A nanobody against the bacterial RNA-binding protein KhpA

The nanobody covers a surface of KhpA where two helical segments and the loop between them lie beside a strand near the C-terminus. Aliphatic side chains make up much of this patch, with arginines on the helical side and acidic residues along the strand and nearby loops.

The target sequence is: MVTMEEELIAYIARALVDRPGEVTVTKSPGEGLEILQLRVASEDVGKVIGKHGRIARALRTLLSASAHASQTRYALEIID

The starting nanobody is: EVQLVESGGGLVQAGGSLRLSCVASGITLEYSLNAWYRQPPGNERDWVATILGSAPVYADSVKGRFTVSRDNAKNTLYLQMNSLEPEDTATYYCWDDNGDIWGQGTLVTVSS

In silico complex, binder last:
Amino acid sequence: MVTMEEELIAYIARALVDRPGEVTVTKSPGEGLEILQLRVASEDVGKVIGKHGRIARALRTLLSASAHASQTRYALEIID
Amino acid sequence: EVQLVESGGGLVQAGGSLRLSCVASGITLEYSLNAWYRQPPGNERDWVATILGSAPVYADSVKGRFTVSRDNAKNTLYLQMNSLEPEDTATYYCWDDNGDIWGQGTLVTVSS
Repeated sequence: MVTMEEELIAYIARALVDRPGEVTVTKSPGEGLEILQLRVASEDVGKVIGKHGRIARALRTLLSASAHASQTRYALEIID
Repeated sequence: EVQLVESGGGLVQAGGSLRLSCVASGITLEYSLNAWYRQPPGNERDWVATILGSAPVYADSVKGRFTVSRDNAKNTLYLQMNSLEPEDTATYYCWDDNGDIWGQGTLVTVSS
């Protein structure tokens, strides 16, 4: 079952990229946290990181806020 | 104690290459947002590149010439700088988003 955090990241990423059909988010366990792996088309990587990393920072902030509510720690990885 | 330590700077001729390293201690770089910045002499600190996971983004002025990467086993961030130009002369700093941590910098001088 897809978690709220997976759906949130996927929804935002699809709104930012040129090829939304190539967006996937998968979850895997890490040491004391859940890792969300965002995959986008290689030409869309810059759109989900943003200049100066601003988009990636915003996504990490959203996940941090969700972690406080759910008491689950999340990390975000972007995979092309 | 949390620390980022840059190394690998030096004097290099235009067109040359250097590889900078940033070793982290007290903090883990994996799963964090990491970046390189540079401060040219007498100027403000400029953004160079950012990496999250395996995905990098570069400033237009370095795109195609610089490559950022991270070795998670060594907890080390790298900046491979090719085709260096005199305008790349600066003190290079690494940065980690968790706790807004900066290194002390490593000087790169590119002579013509």

All structures and changes in binding here come from computational prediction, and none has been measured in the lab. Residues are numbered sequentially along each chain, without an antibody numbering scheme. Each variant is made from, and compared with, the best design so far, which I call the working design.

1. Leu52Asn is predicted to make the binder much less sticky toward the target. In the starting design, this CDR2 leucine rests against the target's Arg60, Leu76 and Ile78, between helix and strand. With asparagine the complex cannot be modelled confidently, probably because a short polar amide is a poor match for a largely greasy site.

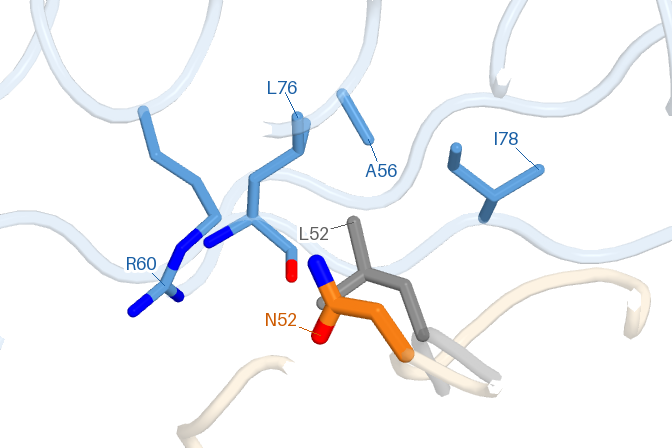
Leu52Asn laid onto the earlier design's pose, with the old side chain in gray, the new one in orange and the target's Ala56, Arg60, Leu76 and Ile78 in blue. Only one of the repeated predictions is pictured each time, with dashes for its possible hydrogen bonds; the text counts only contacts that most of the models share.

2. Predicted binding with Gly53Lys worsens sharply. The CDR2 glycine only grazes the target's Glu77 and Ile78, and the lysine variant has no reliable pose. Although an acid is nearby, the loop may lack room for a long side chain or may need a backbone shape that favors glycine.

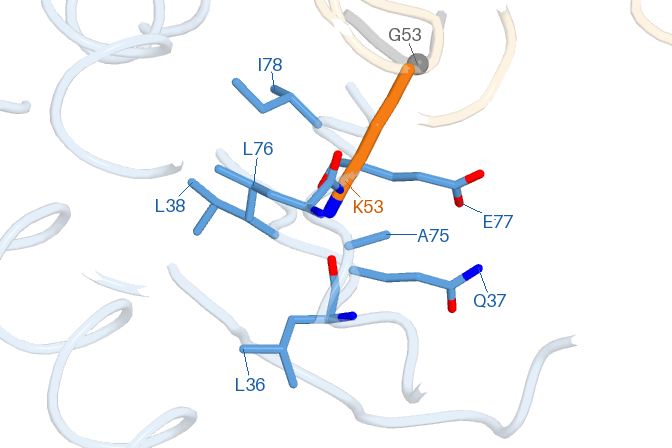
Gly53Lys laid onto the earlier design's pose, near the target's Gln37, Leu76, Glu77 and Ile78.

3. Glu30Arg against the working design gives a large predicted advantage to the variant. The CDR1 glutamate sits close to the target's Glu77, and arginine turns that likely repulsion into a salt bridge. The binder's Tyr31 and Ala55 also gain hydrogen bonds to the backbone of target Glu31 and Ile78, respectively. Binder Leu33 loses its packing on target Arg60, and binder Asp97 its salt bridge to target Arg57, but the trade is evidently favorable. This variant becomes the working design.

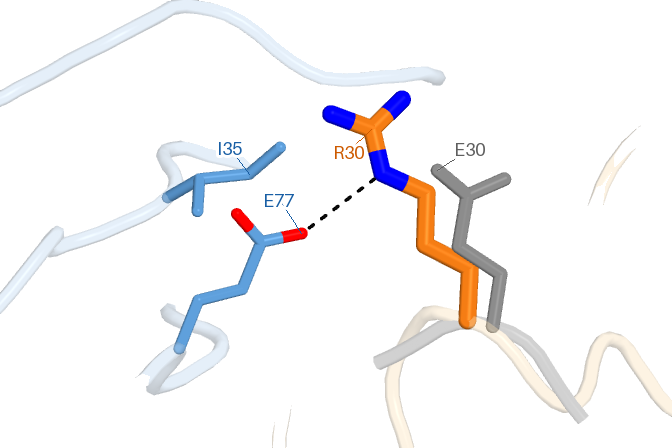
Glu30Arg beside the target's Ile35 and Glu77.

4. Arg30Tyr leaves the modelled binder far less sticky. The salt bridge to target Glu77 disappears, and the tyrosine finds no lasting contact of its own. The binder's Leu33, Asp97 and Asn98 pick up contacts with the target's helical arginines, but these apparently cannot make up for the lost pair.

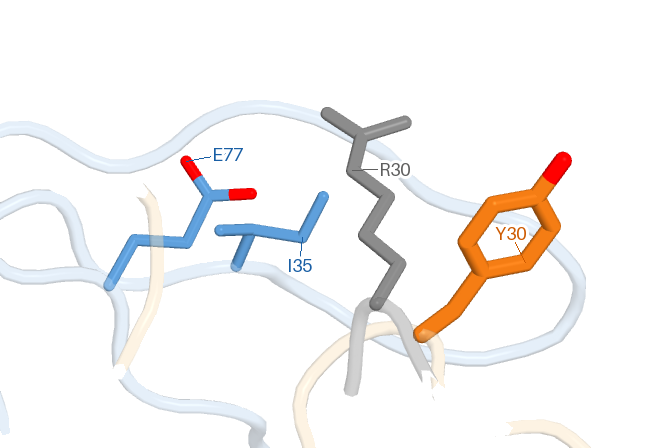
Arg30Tyr with the target's Ile35 and Glu77.

5. Binding with Leu52Phe is predicted to worsen greatly. The leucine's packing on target Arg60, Leu76 and Ile78 gives way to a complex with no dependable arrangement. Phenylalanine is hydrophobic too, so I suspect that the size and flatness of its ring are the trouble.

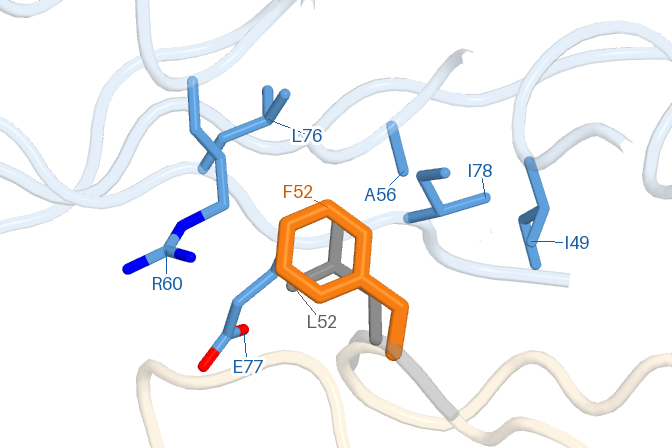
Leu52Phe among the target's Ile49, Ala56, Arg60, Leu76 and Ile78.

6. Between Tyr31Trp and the working design, the predicted advantage goes to the working design. Both CDR1 rings lie on the target's Leu33, Ile35 and Ala75, and both residues make a hydrogen bond from their backbone to target Arg60. Tyrosine, however, also packs on target Glu31 and hydrogen bonds to its backbone. Tryptophan does neither, which suggests that the hydroxyl is a useful anchor at the rim of this patch.

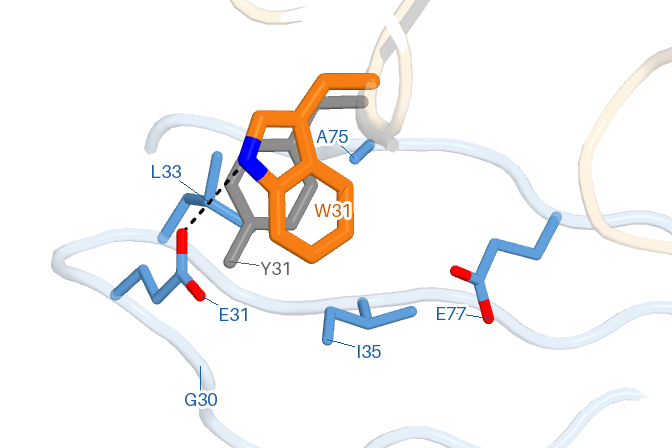
Tyr31Trp against the target's Glu31, Leu33, Ile35 and Ala75.

7. Arg30Lys renders the binder much less sticky in the prediction. Lysine keeps the positive charge, yet forms no persistent contact with Glu77 or any other target residue. Binder Ser54 also loses hydrogen bonds to target Ile78 and Asp80, while binder Leu33 and Asn98 gain contacts with target Arg60. Charge alone seems insufficient, and the reach and forked hydrogen bonding of arginine may be what holds the salt bridge.

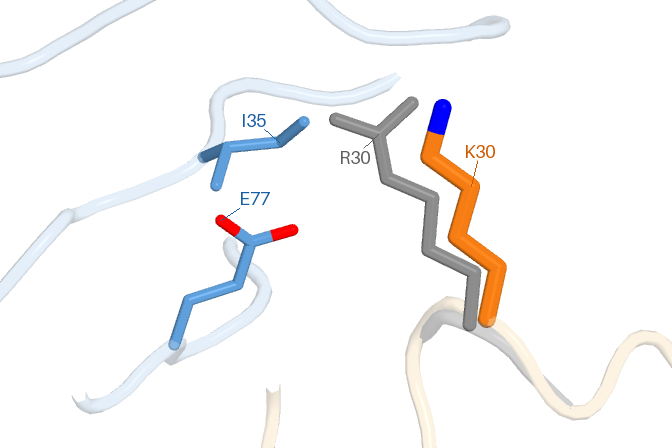
Arg30Lys near the target's Ile35 and Glu77.

8. Computed binding with Leu33Tyr falls steeply. This CDR1 leucine leans on the target's Arg57, and with tyrosine in its place no convincing complex emerges. An aromatic ring can stack well on arginine, but here it may be too bulky to fit against the helix.

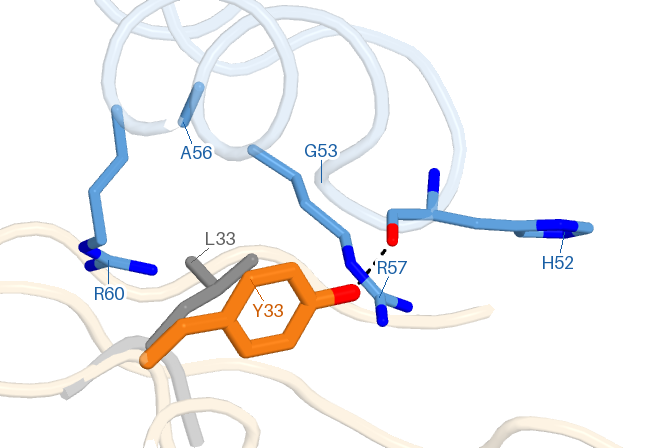
Leu33Tyr facing the target's Ala56, Arg57 and Arg60.

9. Arg30Asn versus the working design comes out in the working design's favor for predicted binding. The short, neutral amide gives up the salt bridge to target Glu77 and has no stable partner. Binder Ser54 and Ala55 lose hydrogen bonds around target Ile78 and Asp80, while binder Leu33 and Asp97 regain contacts with the helical arginines. The contacts do not explain why this costs less than tyrosine or lysine does.

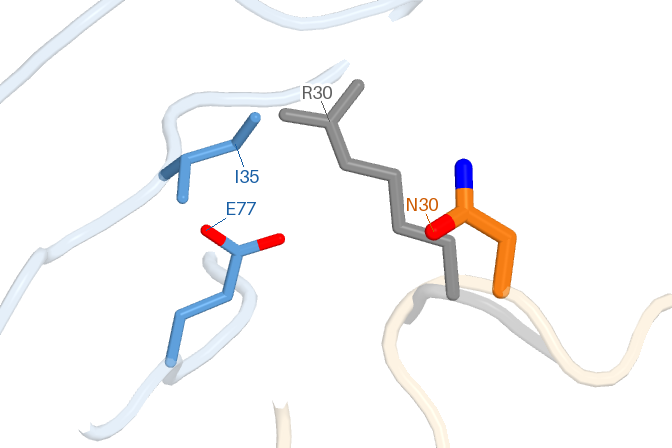
Arg30Asn alongside the target's Ile35 and Glu77.

10. Asp97Glu is predicted to make the binder stickier. In the working design, this CDR3 aspartate forms a salt bridge only with target Arg60. Glutamate pairs with both Arg57 and Arg60 and packs against Arg57, presumably because its extra methylene brings both within reach. Binder Leu33 now packs on target Arg60, and binder Asn98 hydrogen bonds to it. Glu97 joins Arg30 in the working design.

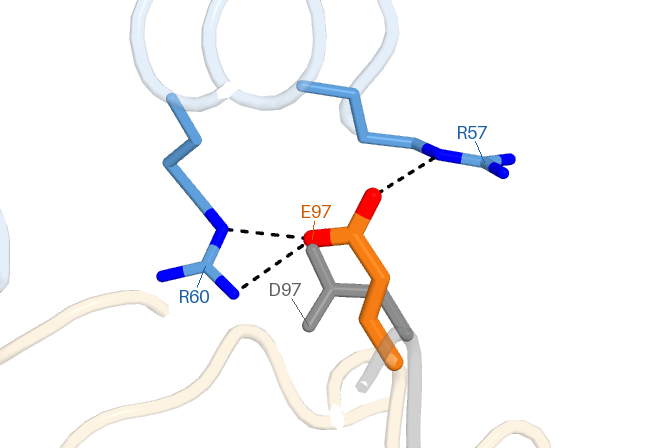
Asp97Glu with the target's Arg57 and Arg60.

11. Predicted binding with Leu52Ile improves. Isoleucine keeps the packing on target Arg60, Leu76 and Ile78 and adds target Ile49 and Ala56 on the helical side. It gives up the leucine's backbone hydrogen bond to Ile78, and binder Trp47 and Thr50 lose their packing on target Lys51 and Gly53. The two side chains are the same size, so branching nearer the backbone seems to fit this hollow better. Ile52 is carried forward with Arg30 and Glu97.

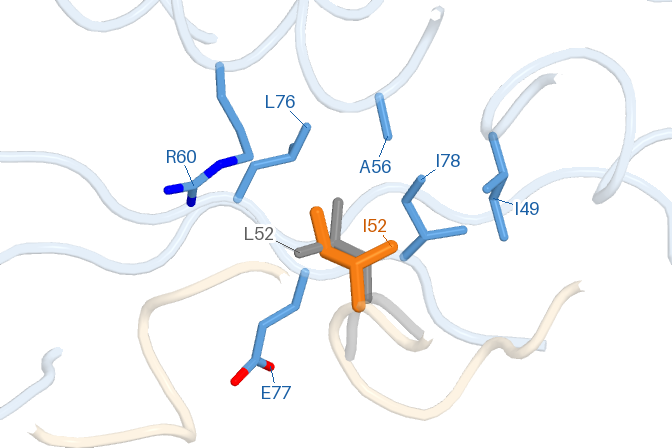
Leu52Ile amid the target's Ile49, Ala56, Arg60, Leu76 and Ile78.

12. Setting Glu97Ile against the working design, the predicted advantage lies heavily with the working design. Isoleucine cannot replace the salt bridges to target Arg57 and Arg60, and the variant's placement becomes uncertain. That pair of positive charges most likely needs an acidic partner.

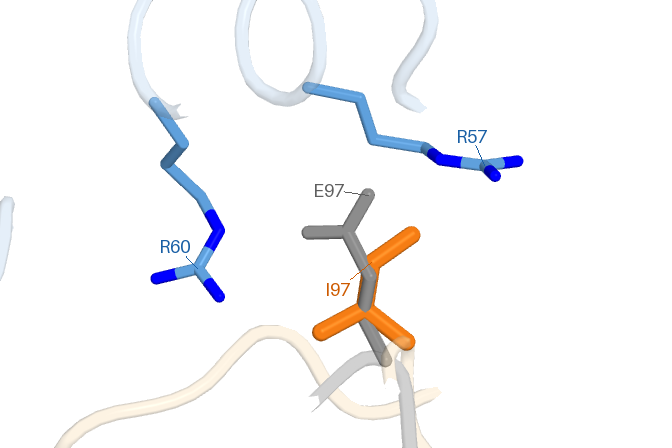
Glu97Ile laid onto the earlier design's pose, beside the target's Arg57 and Arg60.

13. Val57Phe makes the binder far less sticky, as modelled. The CDR2 valine packs on the target's Ile49, whereas the phenylalanine variant settles into no trustworthy pose. The valine is probably already close to the helix, leaving little space for a ring.

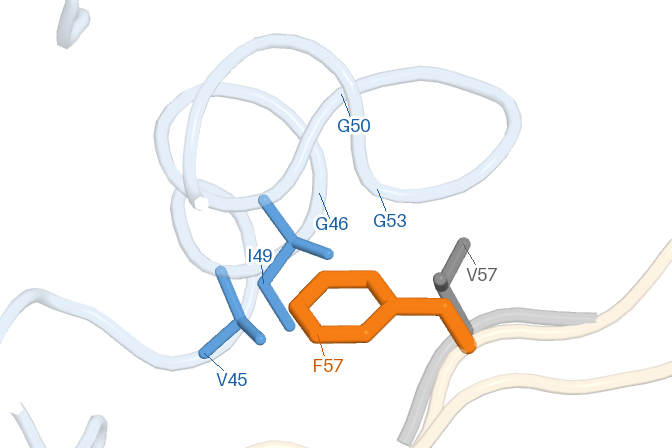
Val57Phe laid onto the earlier design's pose, near the target's Val45, Gly46, Ile49 and Gly50.

14. Binding with Ile52Thr is expected to worsen markedly. Threonine still touches target Ile78 and adds a hydrogen bond to the backbone of Leu76, but it no longer packs on Ile49, Ala56, Arg60 or Leu76. Binder Trp47 and Thr50 recover their loop contacts, while binder Glu97 stops packing on target Arg57. Threonine branches as isoleucine does, so the loss points to a need for nonpolar volume that a hydrogen bond does not replace.

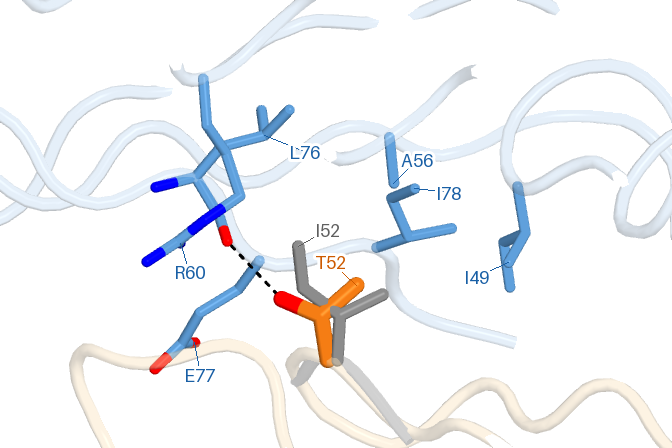
Ile52Thr with the target's Ile49, Ala56, Arg60, Leu76 and Ile78.

15. Ala55Gly versus the working design yields a wide predicted advantage for the working design. This CDR2 alanine packs on target Ile78 and Asp80 and pairs backbone to backbone with Ile78. With glycine there is no well-defined complex. Glycine could in principle make the same hydrogen bond, so the likelier causes are the missing methyl group and a floppier loop.

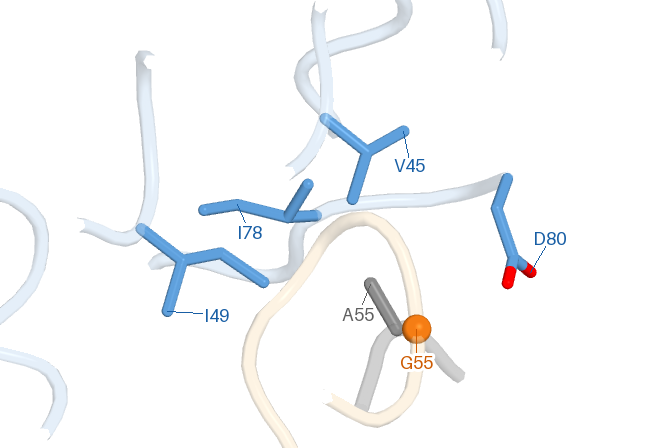
Ala55Gly laid onto the earlier design's pose, next to the target's Ile49, Ile78 and Asp80.

16. Ile52Trp is predicted to leave the binder much less sticky. The indole keeps contact with target Ala56, Arg60, Leu76 and Ile78, trades Ile49 for Val48 and Glu77, and the residue hydrogen bonds to the Leu76 backbone. Binder Glu97 gains packing on target Arg60, but binder Tyr31 lets go of target Glu31, and binder Ser54 of the target's Asp80 backbone. The large ring appears to make its own contacts at the expense of the surrounding fit.

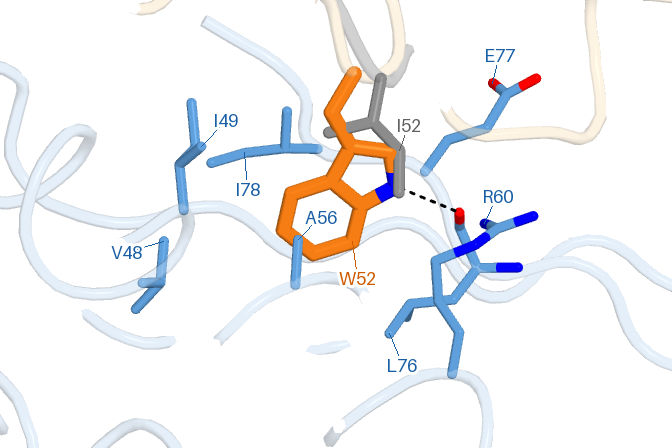
Ile52Trp among the target's Val48, Ile49, Ala56, Arg60, Leu76, Glu77 and Ile78.

17. Modelled binding with Ser54Lys worsens. The CDR2 serine hydrogen bonds to both the side chain and the backbone of target Asp80. Lysine keeps only the backbone pairing with target Ile78 and forms no salt bridge to the aspartate. Binder Ala55 also slips off Asp80, although binder Thr50 regains target Gly53. A short hydroxyl seems better suited to this close approach than a long, flexible cation.

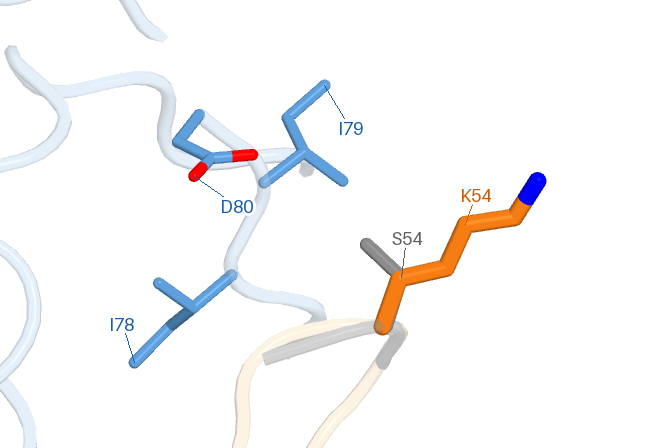
Ser54Lys by the target's Ile78, Ile79 and Asp80.

18. Between Trp95Gln and the working design, predicted binding favors the working design. The CDR3 tryptophan packs on target Arg57, while glutamine makes no consistent contact. Binder Glu97 loses its hold on Arg57 as well, and binder Asn98 its hydrogen bond to target Arg60, with only binder Thr50 gaining a contact, on target Gly53. The indole may therefore help to position the arginine for its salt bridge.

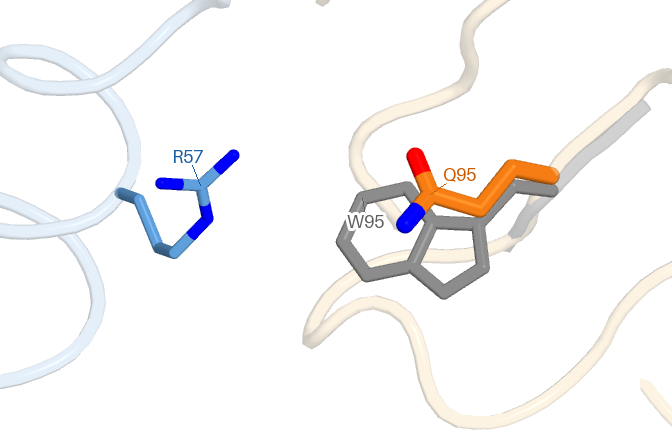
Trp95Gln facing the target's Arg57.

The best design overall is Glu30Arg + Leu52Ile + Asp97Glu. It is predicted to bind far better than the starting nanobody, and its interface is modelled with confidence.

Its sequence is: EVQLVESGGGLVQAGGSLRLSCVASGITLRYSLNAWYRQPPGNERDWVATIIGSAPVYADSVKGRFTVSRDNAKNTLYLQMNSLEPEDTATYYCWDENGDIWGQGTLVTVSS

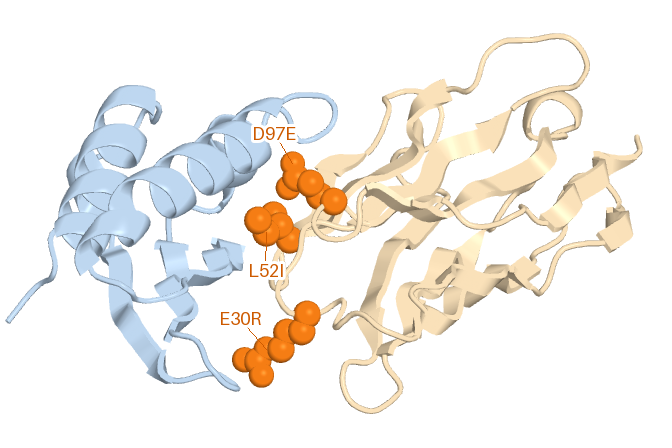
The whole final complex, with the target in pale blue, the binder in pale orange and the side chains of Glu30Arg + Leu52Ile + Asp97Glu as orange spheres.

On this face of KhpA, the predictions favor a snug hydrophobic center with well-matched charges around it. Binder position 52 does best with a medium-sized aliphatic side chain, isoleucine ahead of leucine, set among target Ile49, Ala56, Arg60, Leu76 and Ile78. Target Glu77 is best met by arginine at binder position 30, where even lysine is no substitute. The target's Arg57 and Arg60 favor glutamate at binder position 97, supported by the binder's Trp95, Leu33 and Asn98. Binder Tyr31 covers the target's Leu33, Ile35 and Ala75 while reaching the backbone of target Glu31, and the small binder residues Gly53, Ser54 and Ala55 keep CDR2 close along the strand at target Ile78.

The predictions argue against an acid facing target Glu77, polar or aromatic side chains at binder position 52, and larger rings at binder positions 31, 33 and 57. They also disfavor lysine at binder position 53 or 54, glycine at 55, and giving up the tryptophan at 95 or the acid at 97.